# Editing a nanobody against an ArsR family regulator

The target, an ArsR family transcriptional regulator from Desulfurococcaceae (possibly a single domain of it): MVEDLLKSTEGLENVMADVLRVLYVCMGSLWLSELISEYRVFVEALGGVPASEDDVRRAIDKLSEMGLVSVREGIRATMSQEGEKTYLVSLKLSSQQLSLLRNDLKISKYRDLWRYYLKTT

The starting binder, a 120-residue nanobody: QVQLQESGGGLVQAGGSLRLSCAASGSIDSILASGWYRQAPGKEREFVAGIPGRSMTEYADSVKGRFTISRDNDTVYLQMNSLKPEDTAVYYCAAIFLTSGGTPTINVYWGQGTQVTVSS

Modelled complex:
Amino acid sequence: MVEDLLKSTEGLENVMADVLRVLYVCMGSLWLSELISEYRVFVEALGGVPASEDDVRRAIDKLSEMGLVSVREGIRATMSQEGEKTYLVSLKLSSQQLSLLRNDLKISKYRDLWRYYLKTT
Amino acid sequence: QVQLQESGGGLVQAGGSLRLSCAASGSIDSILASGWYRQAPGKEREFVAGIPGRSMTEYADSVKGRFTISRDNDTVYLQMNSLKPEDTAVYYCAAIFLTSGGTPTINVYWGQGTQVTVSS
Repeated sequence: MVEDLLKSTEGLENVMADVLRVLYVCMGSLWLSELISEYRVFVEALGGVPASEDDVRRAIDKLSEMGLVSVREGIRATMSQEGEKTYLVSLKLSSQQLSLLRNDLKISKYRDLWRYYLKTT
Repeated sequence: QVQLQESGGGLVQAGGSLRLSCAASGSIDSILASGWYRQAPGKEREFVAGIPGRSMTEYADSVKGRFTISRDNDTVYLQMNSLKPEDTAVYYCAAIFLTSGGTPTINVYWGQGTQVTVSS
């Protein structure tokens, strides 16, 4: 249940919750490499220690098994001539579940933090 | 190392529009946020608009509703509508990243700036 994941503070459930938060903040979809990078930024900016890349991948797999994200193989356009083969990870949440993320306190703190950094630079 | 190049500045009549561009090159994968700042003669540089991540946007109150920041891979844009003489300044793009280590610190690369002049 998304509500229970968003309450977690440790373990795989917390990694799963933070993956959902990152996807939400980033307009619902990210290529896998971008998701891993944005996840690390999200956790570090909030003062935490990011889980390993392997743990993030396990969290994504579990979210997919629960039907909360989709994972699609694709070729991402890059500045290189041949592109990059990877996976697109997308939120698969109902409007009610999306409203839980819209009101999420961790997301609000992340936005306030960047507001502060941008204005004091 | 990151290099930033602004373009799109110029002279425009009040009420007009300009679109600024900031092209980034080099080690751009480490950039966490991008932004636009401006400095008018005799004043301190001030925040205009920022785009941390890919979809979050932040604006100074003085430009809300008139300016729109957006991003396309390695290029950040500032669409400036309903321009006023008070918007006259040198506009700088900024690339923002965190240094690794125990305590994260903010680091900023700056562009050279592009002049925007709004005549009354």

The site was mostly helical. In the starting model, the binder's three CDR loops and part of its framework met the target's Arg111 to Thr121 stretch, along with Val25, Met27 and Val41. Numbering is sequential along each chain and follows no antibody scheme.

Nobody measured binding here: every structure and outcome was a computational prediction. Each trial edited the incumbent, the best design up to that point, and was compared with it.

## Trial 1: p.Gly50Glu and p.Ile96Pro

For binding to the target, this pair was predicted to be detrimental. Binder Gly50 in CDR2 had grazed target Leu118, while Ile96 in CDR3 had rested against target Trp114. The variant could not be placed reliably, so the starting design stayed. Either a charge beside leucine or proline's backbone restriction could have been responsible.

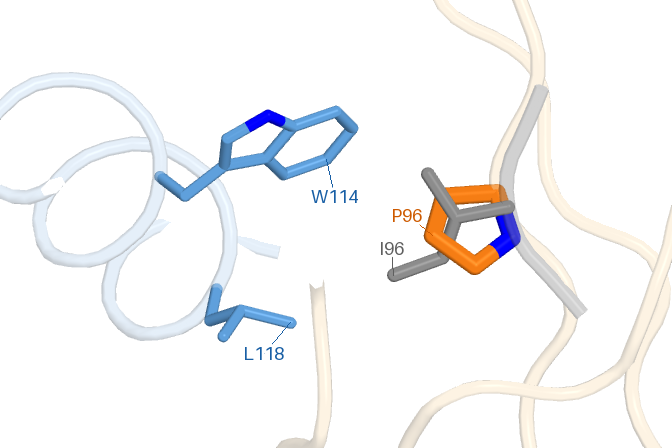
p.Ile96Pro laid onto the earlier pose near target Trp114 and Leu118, with the old side chain gray, the new one orange and target residues blue. Only one of the repeated predictions is pictured each time, with dashes for its possible hydrogen bonds; some don't hold up in repeat predictions, and the text doesn't count them.

## Trial 2: p.Gly50Phe

Introduced into this binder, p.Gly50Phe was a predicted setback for binding. Phenylalanine might seem a natural partner for target Leu118, but glycine's light contact gave way to an uncertain pose. Probably there was no room for the ring.

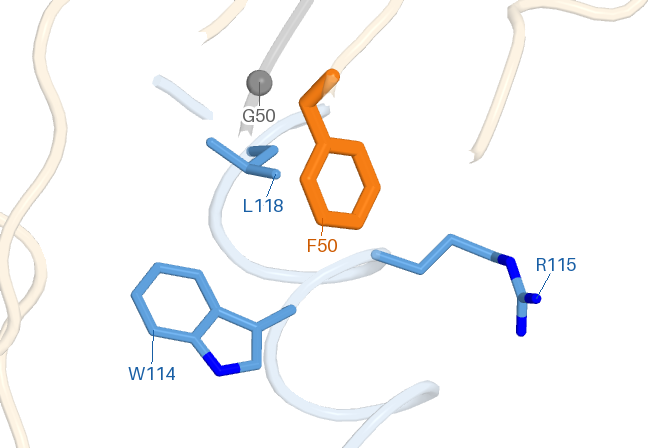
p.Gly50Phe near target Trp114, Arg115 and Leu118.

## Trial 3: p.Glu58Asp and p.Ile96Val

The predicted binding outlook for this pair was negative. Binder Glu58 in CDR2 had touched target Leu118 and formed a salt bridge with Arg115, while Ile96 had met target Trp114. Each edit removed one carbon while keeping the chemistry, yet no dependable complex emerged. This trial could not separate their effects.

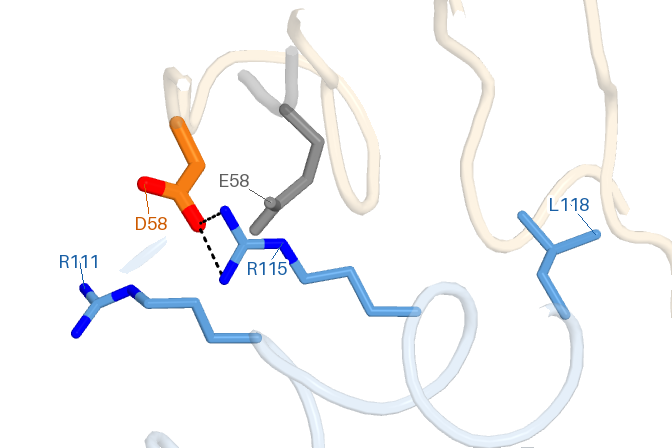
p.Glu58Asp near target Arg111, Arg115 and Leu118.

## Trial 4: p.Gly50Tyr, p.Ile96Lys and p.Pro104Ala

With these three edits, the modelled association seemed to deteriorate. Binder Gly50 and Ile96 had faced target Leu118 and Trp114, and Pro104 in CDR3 had brushed target Glu44. The variant's placement was unresolved. Crowding at 50, a charge at 96 and a looser CDR3 were all possible causes.

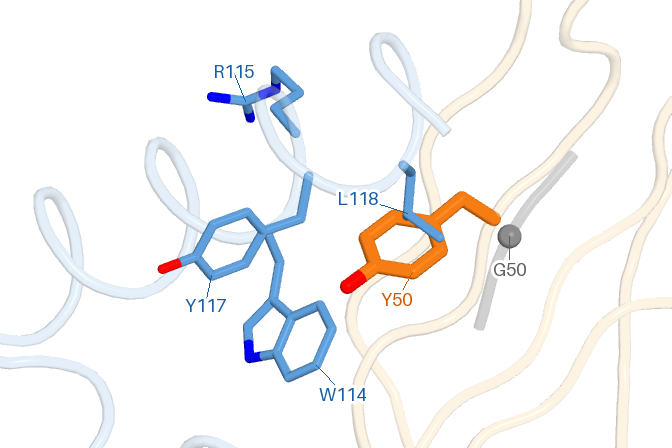
p.Gly50Tyr laid onto the earlier pose near target Trp114, Arg115, Tyr117 and Leu118.

## Trial 5: p.Ser30Asn and p.Ile106Val

These edits were predicted to be strongly beneficial for binding, and both were carried forward. Binder Ser30 in CDR1 had made no consistent contact, whereas asparagine just reached target Ser37 and Val41. In CDR3, the smaller Val106 kept isoleucine's contact with target Tyr117.

The pose also shifted. Binder Ala33 moved from target Trp114 to Leu118, binder Arg45 hydrogen-bonded to the target backbone at Thr121, and the backbone of binder Arg54 bonded to target Glu38. Binder Leu32 and Pro52 lost target Val41 and Leu118, respectively. The gain may have come from this reseating, and neither edit could be credited alone.

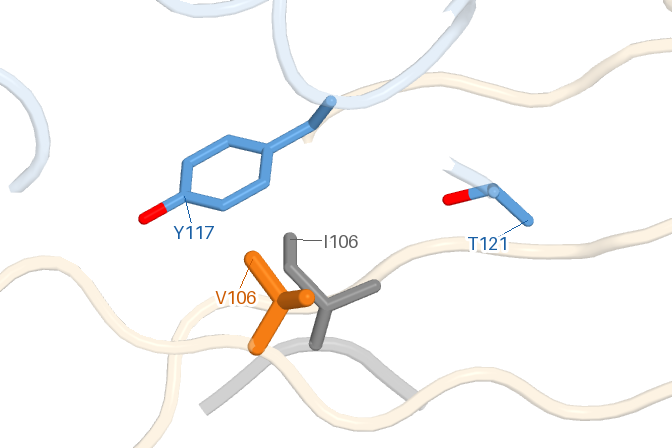
p.Ile106Val near target Tyr117 and Thr121.

## Trial 6: p.Ile96Val

In the new incumbent, p.Ile96Val was a large predicted setback for binding. Binder Ile96 had been nestled against target Tyr117, Leu118 and Thr121, and with valine the complex was no longer well defined. Isoleucine's extra carbon probably filled space that mattered, either at the interface or in supporting CDR3.

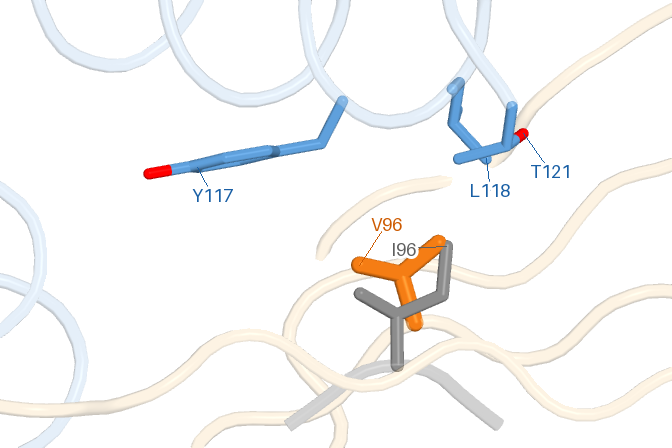
p.Ile96Val near target Tyr117, Leu118 and Thr121.

## Trial 7: p.Ser34Pro and p.Gly35Lys

The computed binding outlook for this pair was strongly negative. Both small CDR1 residues had lightly touched target Leu118, and their replacements left no trustworthy pose. Proline removes a backbone hydrogen-bond donor and lysine adds length and charge, so either might have disturbed the surface that received the leucine.

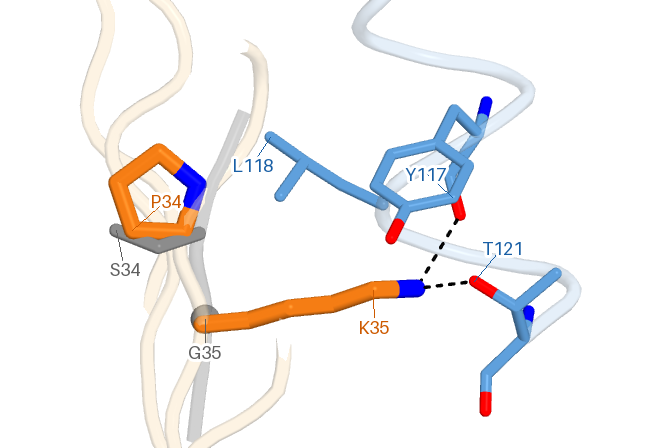
p.Gly35Lys and p.Ser34Pro near target Tyr117, Leu118 and Thr121.

## Trial 8: p.Ile51Tyr, p.Pro52Asn and p.Ser55Gly

With these CDR2 edits, the predicted association seemed to improve, and all three joined the incumbent. Binder Tyr51 grazed target Trp114, where isoleucine had made no lasting contact, and Asn52 kept proline's contact with that ring. Gly55 gave up serine's contacts with target Val25 and Cys26 and only skimmed Met27.

Elsewhere, the backbone of binder Leu32 hydrogen-bonded to target Trp114, and binder Ala33 regained that ring. Binder Arg54 met target Cys26 and escaped the like charge of target Arg76, though it lost its backbone bond to Glu38. Binder Ile96 let go of target Thr121. A more flexible CDR2 may have settled better around the tryptophan, but no edit's share was isolated.

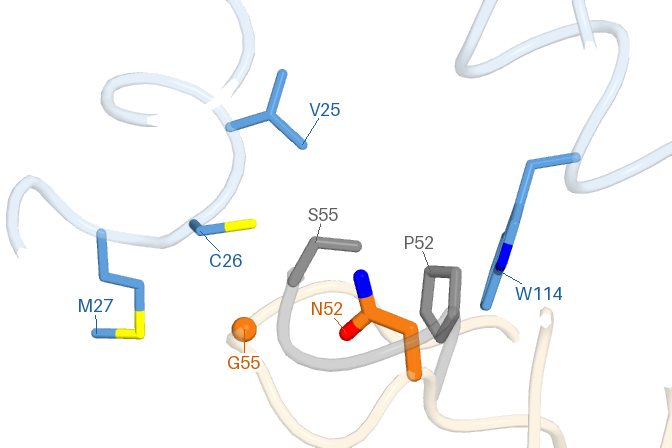
p.Pro52Asn and p.Ser55Gly near target Val25, Cys26, Met27 and Trp114.

## Trial 9: p.Glu58Met and p.Gly102Glu

For binding, this pair was computed to be detrimental. Binder Glu58 had lain against target Trp114, Arg115 and Lys119, forming a salt bridge with the lysine. Methionine kept those neighbors and added Leu118, but could not make the bridge. Binder Phe47 also lost target Lys119, and Glu102 in CDR3 lost glycine's faint contact with target Gly47. Extra nonpolar contact may have been a poor trade for the charge pair, though Glu102 could have contributed.

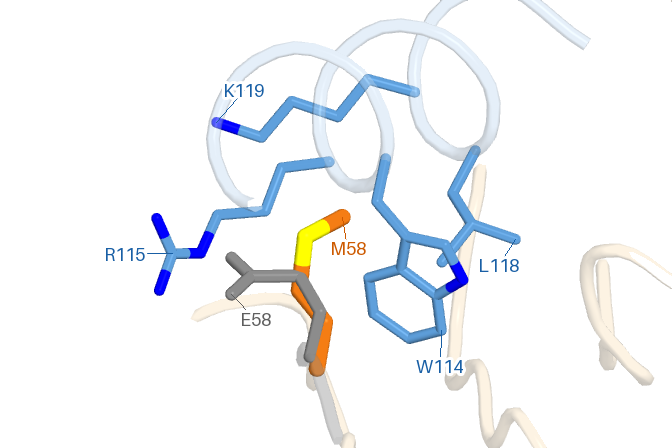
p.Glu58Met near target Trp114, Arg115, Leu118 and Lys119.

## Trial 10: p.Ile31Asn and p.Glu58Ile

Together, these edits were a major setback for predicted binding. Binder Ile31 in CDR1 had brushed target Val41, whereas asparagine hydrogen-bonded to target Glu38. Ile58 retained only target Arg115 and lost the salt bridge. The pose shifted: binder Leu98 reached target Trp114, but binder Leu32 lost its backbone bond to that residue and its contacts with both Trp114 and Tyr117. The new hydrogen bond apparently could not offset these losses.

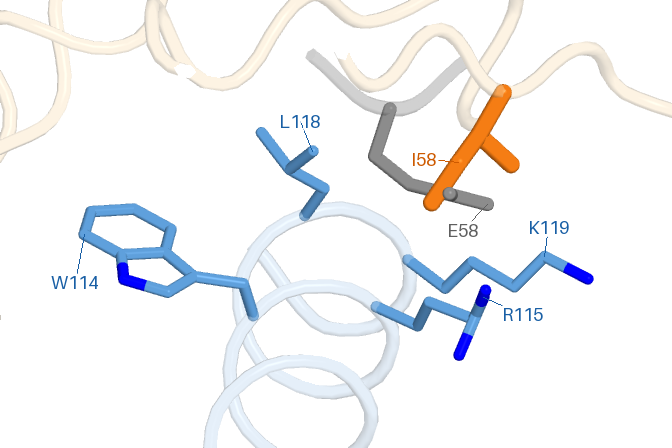
p.Glu58Ile near target Trp114, Arg115, Leu118 and Lys119.

## Trial 11: p.Glu58Asp

The predicted binding outlook for p.Glu58Asp was neutral, so Glu58 stayed. The shorter aspartate lost target Trp114 but still touched Arg115 and kept the salt bridge with Lys119. Alongside the methionine and isoleucine variants, this suggested that charge mattered more than length. It also made p.Ile96Val the likelier cause of the decline in trial 3, although that trial used an earlier incumbent.

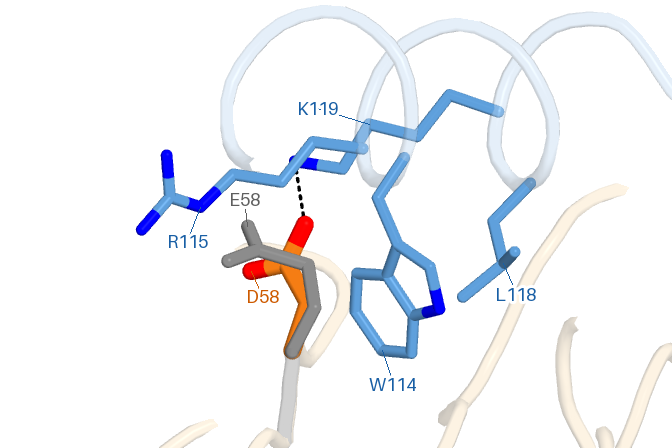
p.Glu58Asp near target Trp114, Arg115, Leu118 and Lys119.

## Trial 12: p.Asn107Tyr

With p.Asn107Tyr, the modelled association seemed to improve, and the edit was kept. Neither side chain at this CDR3 position contacted the target consistently. However, binder Leu98 gained contact with target Tyr117, and the backbone of binder Pro104 hydrogen-bonded to the same residue. The effect was probably indirect, with the new ring helping to shape the loop.

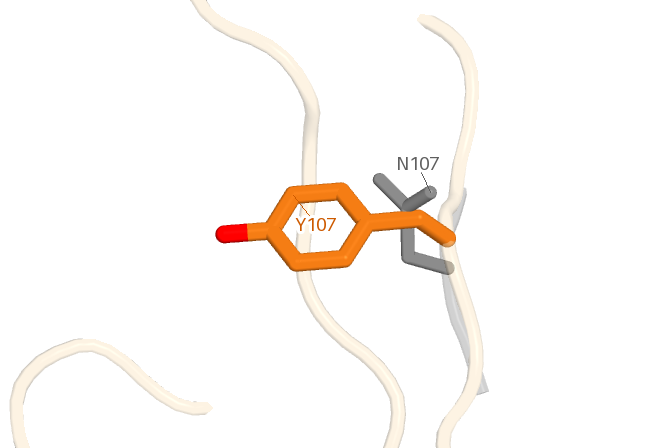
p.Asn107Tyr, with no target residue close enough to be drawn.

## Trial 13: p.Gly55Trp and p.Leu98Ser

These edits were predicted to be severely detrimental to binding. Binder Gly55 had skimmed target Met27, while Leu98 had covered target Glu44, Ala45 and Tyr117. The variant found no convincing placement. Tryptophan may have crowded CDR2, serine may have left a nonpolar patch uncovered, or both.

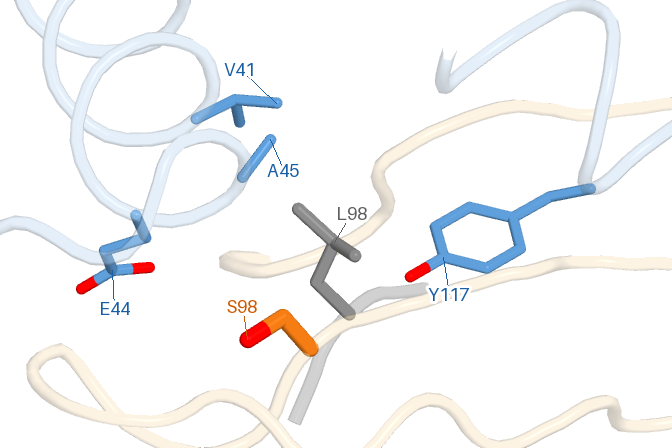
p.Leu98Ser near target Val41, Glu44, Ala45 and Tyr117.

## Trial 14: p.Ala33Pro

Introduced into the incumbent, p.Ala33Pro was a large setback for computed binding. Binder Ala33 in CDR1 had fitted against target Trp114 and Leu118, and with proline the pose became uncertain. Its ring may have distorted the backbone next to binder Leu32, which hydrogen-bonded to target Trp114.

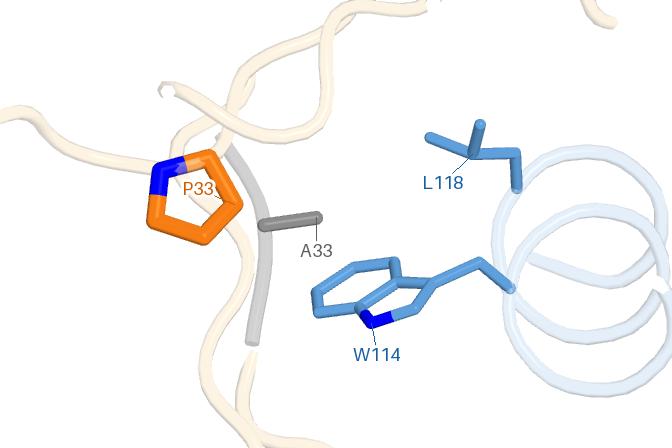
p.Ala33Pro near target Trp114 and Leu118.

## Trial 15: p.Asn52Asp

The predicted binding outlook for p.Asn52Asp was strongly negative. Both side chains lay against target Trp114, so the contacts did not explain the drop. Since uncharged proline and asparagine had both been accommodated, a plausible cause was placing an acid against the ring, with target Glu38 nearby.

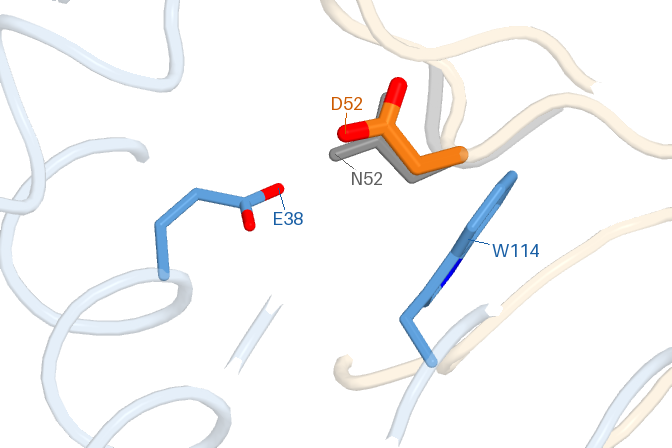
p.Asn52Asp near target Glu38 and Trp114.

## Trial 16: p.Gly50Arg

With p.Gly50Arg, the modelled association seemed to deteriorate sharply. Binder Gly50 had lightly touched target Trp114 and Leu118, and arginine left the placement unresolved. Acidic, aromatic and basic replacements had now all appeared in poorer variants, with phenylalanine and arginine tested alone. Size was the likeliest common problem.

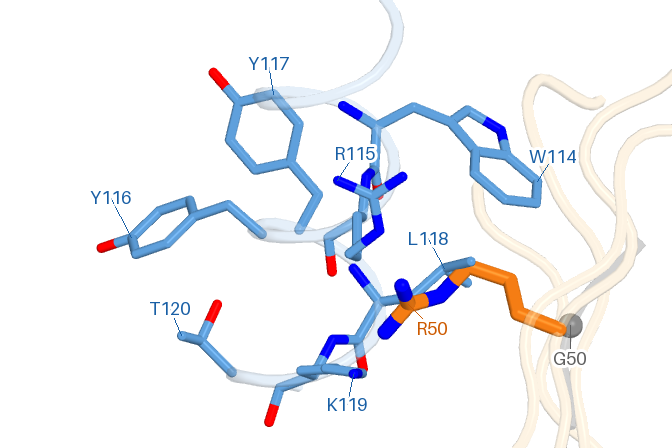
p.Gly50Arg laid onto the earlier pose beside the target's Trp114 to Thr120 stretch.

## Trial 17: p.Ser100Asn

For binding, p.Ser100Asn was predicted to be neutral, and it was not kept. Binder Ser100 in CDR3 had grazed target Glu44, whereas asparagine made no regular contact. Binder Leu98 picked up target Val41 without a clear benefit. Position 100 appeared to be peripheral.

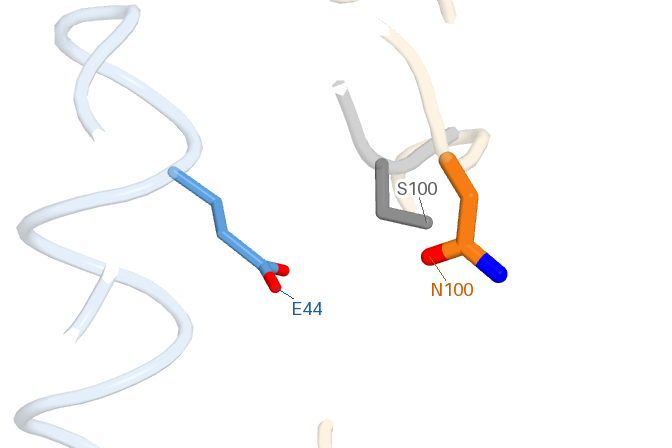
p.Ser100Asn near target Glu44.

## The best design

The incumbent from trial 12 was best overall, carrying p.Ser30Asn, p.Ile51Tyr, p.Pro52Asn, p.Ser55Gly, p.Ile106Val and p.Asn107Tyr. Its predicted binding was far better than the starting design's, although its modelled interface was only moderately certain.

Its sequence: QVQLQESGGGLVQAGGSLRLSCAASGSIDNILASGWYRQAPGKEREFVAGYNGRGMTEYADSVKGRFTISRDNDTVYLQMNSLKPEDTAVYYCAAIFLTSGGTPTVYVYWGQGTQVTVSS

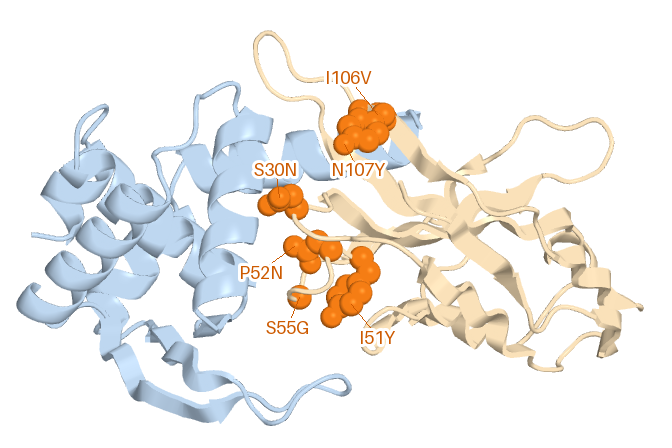
The final complex, with the target pale blue, the binder pale orange and the side chains that differ from the start shown as orange spheres.

## What this target wants from a binder

The predictions favored a close, largely nonpolar fit around target Trp114, Tyr117 and Leu118. Binder Leu32, Ala33, Asn52 and Met56 surrounded the tryptophan. Binder Leu32, Leu98 and Val106 covered the tyrosine, while Ala33 and Phe47 met the leucine. The binder backbone at 32 and 104 added hydrogen bonds to the two aromatic residues, with Tyr107 apparently helping indirectly.

Around that core, the models favored complementary charges: an acid at binder 58 for target Arg115 and Lys119, with glutamate and aspartate about equal. Binder Arg54 paired with target Glu34 and Glu38, while framework Tyr37 and Arg45 hydrogen-bonded to the target backbone at Leu118 and Thr121, though these three were never edited.

The predictions also favored keeping binder Gly50, Ala33 and Ile96, even though Ile96 was not among the final model's main contacts. They argued against bulk at 50, proline at 33, an acid at 52 and valine at 96. Less certainly, because those edits came in combinations, they argued against removing the charge at 58, enlarging 34, 35 or 55, and placing a small polar residue at 98.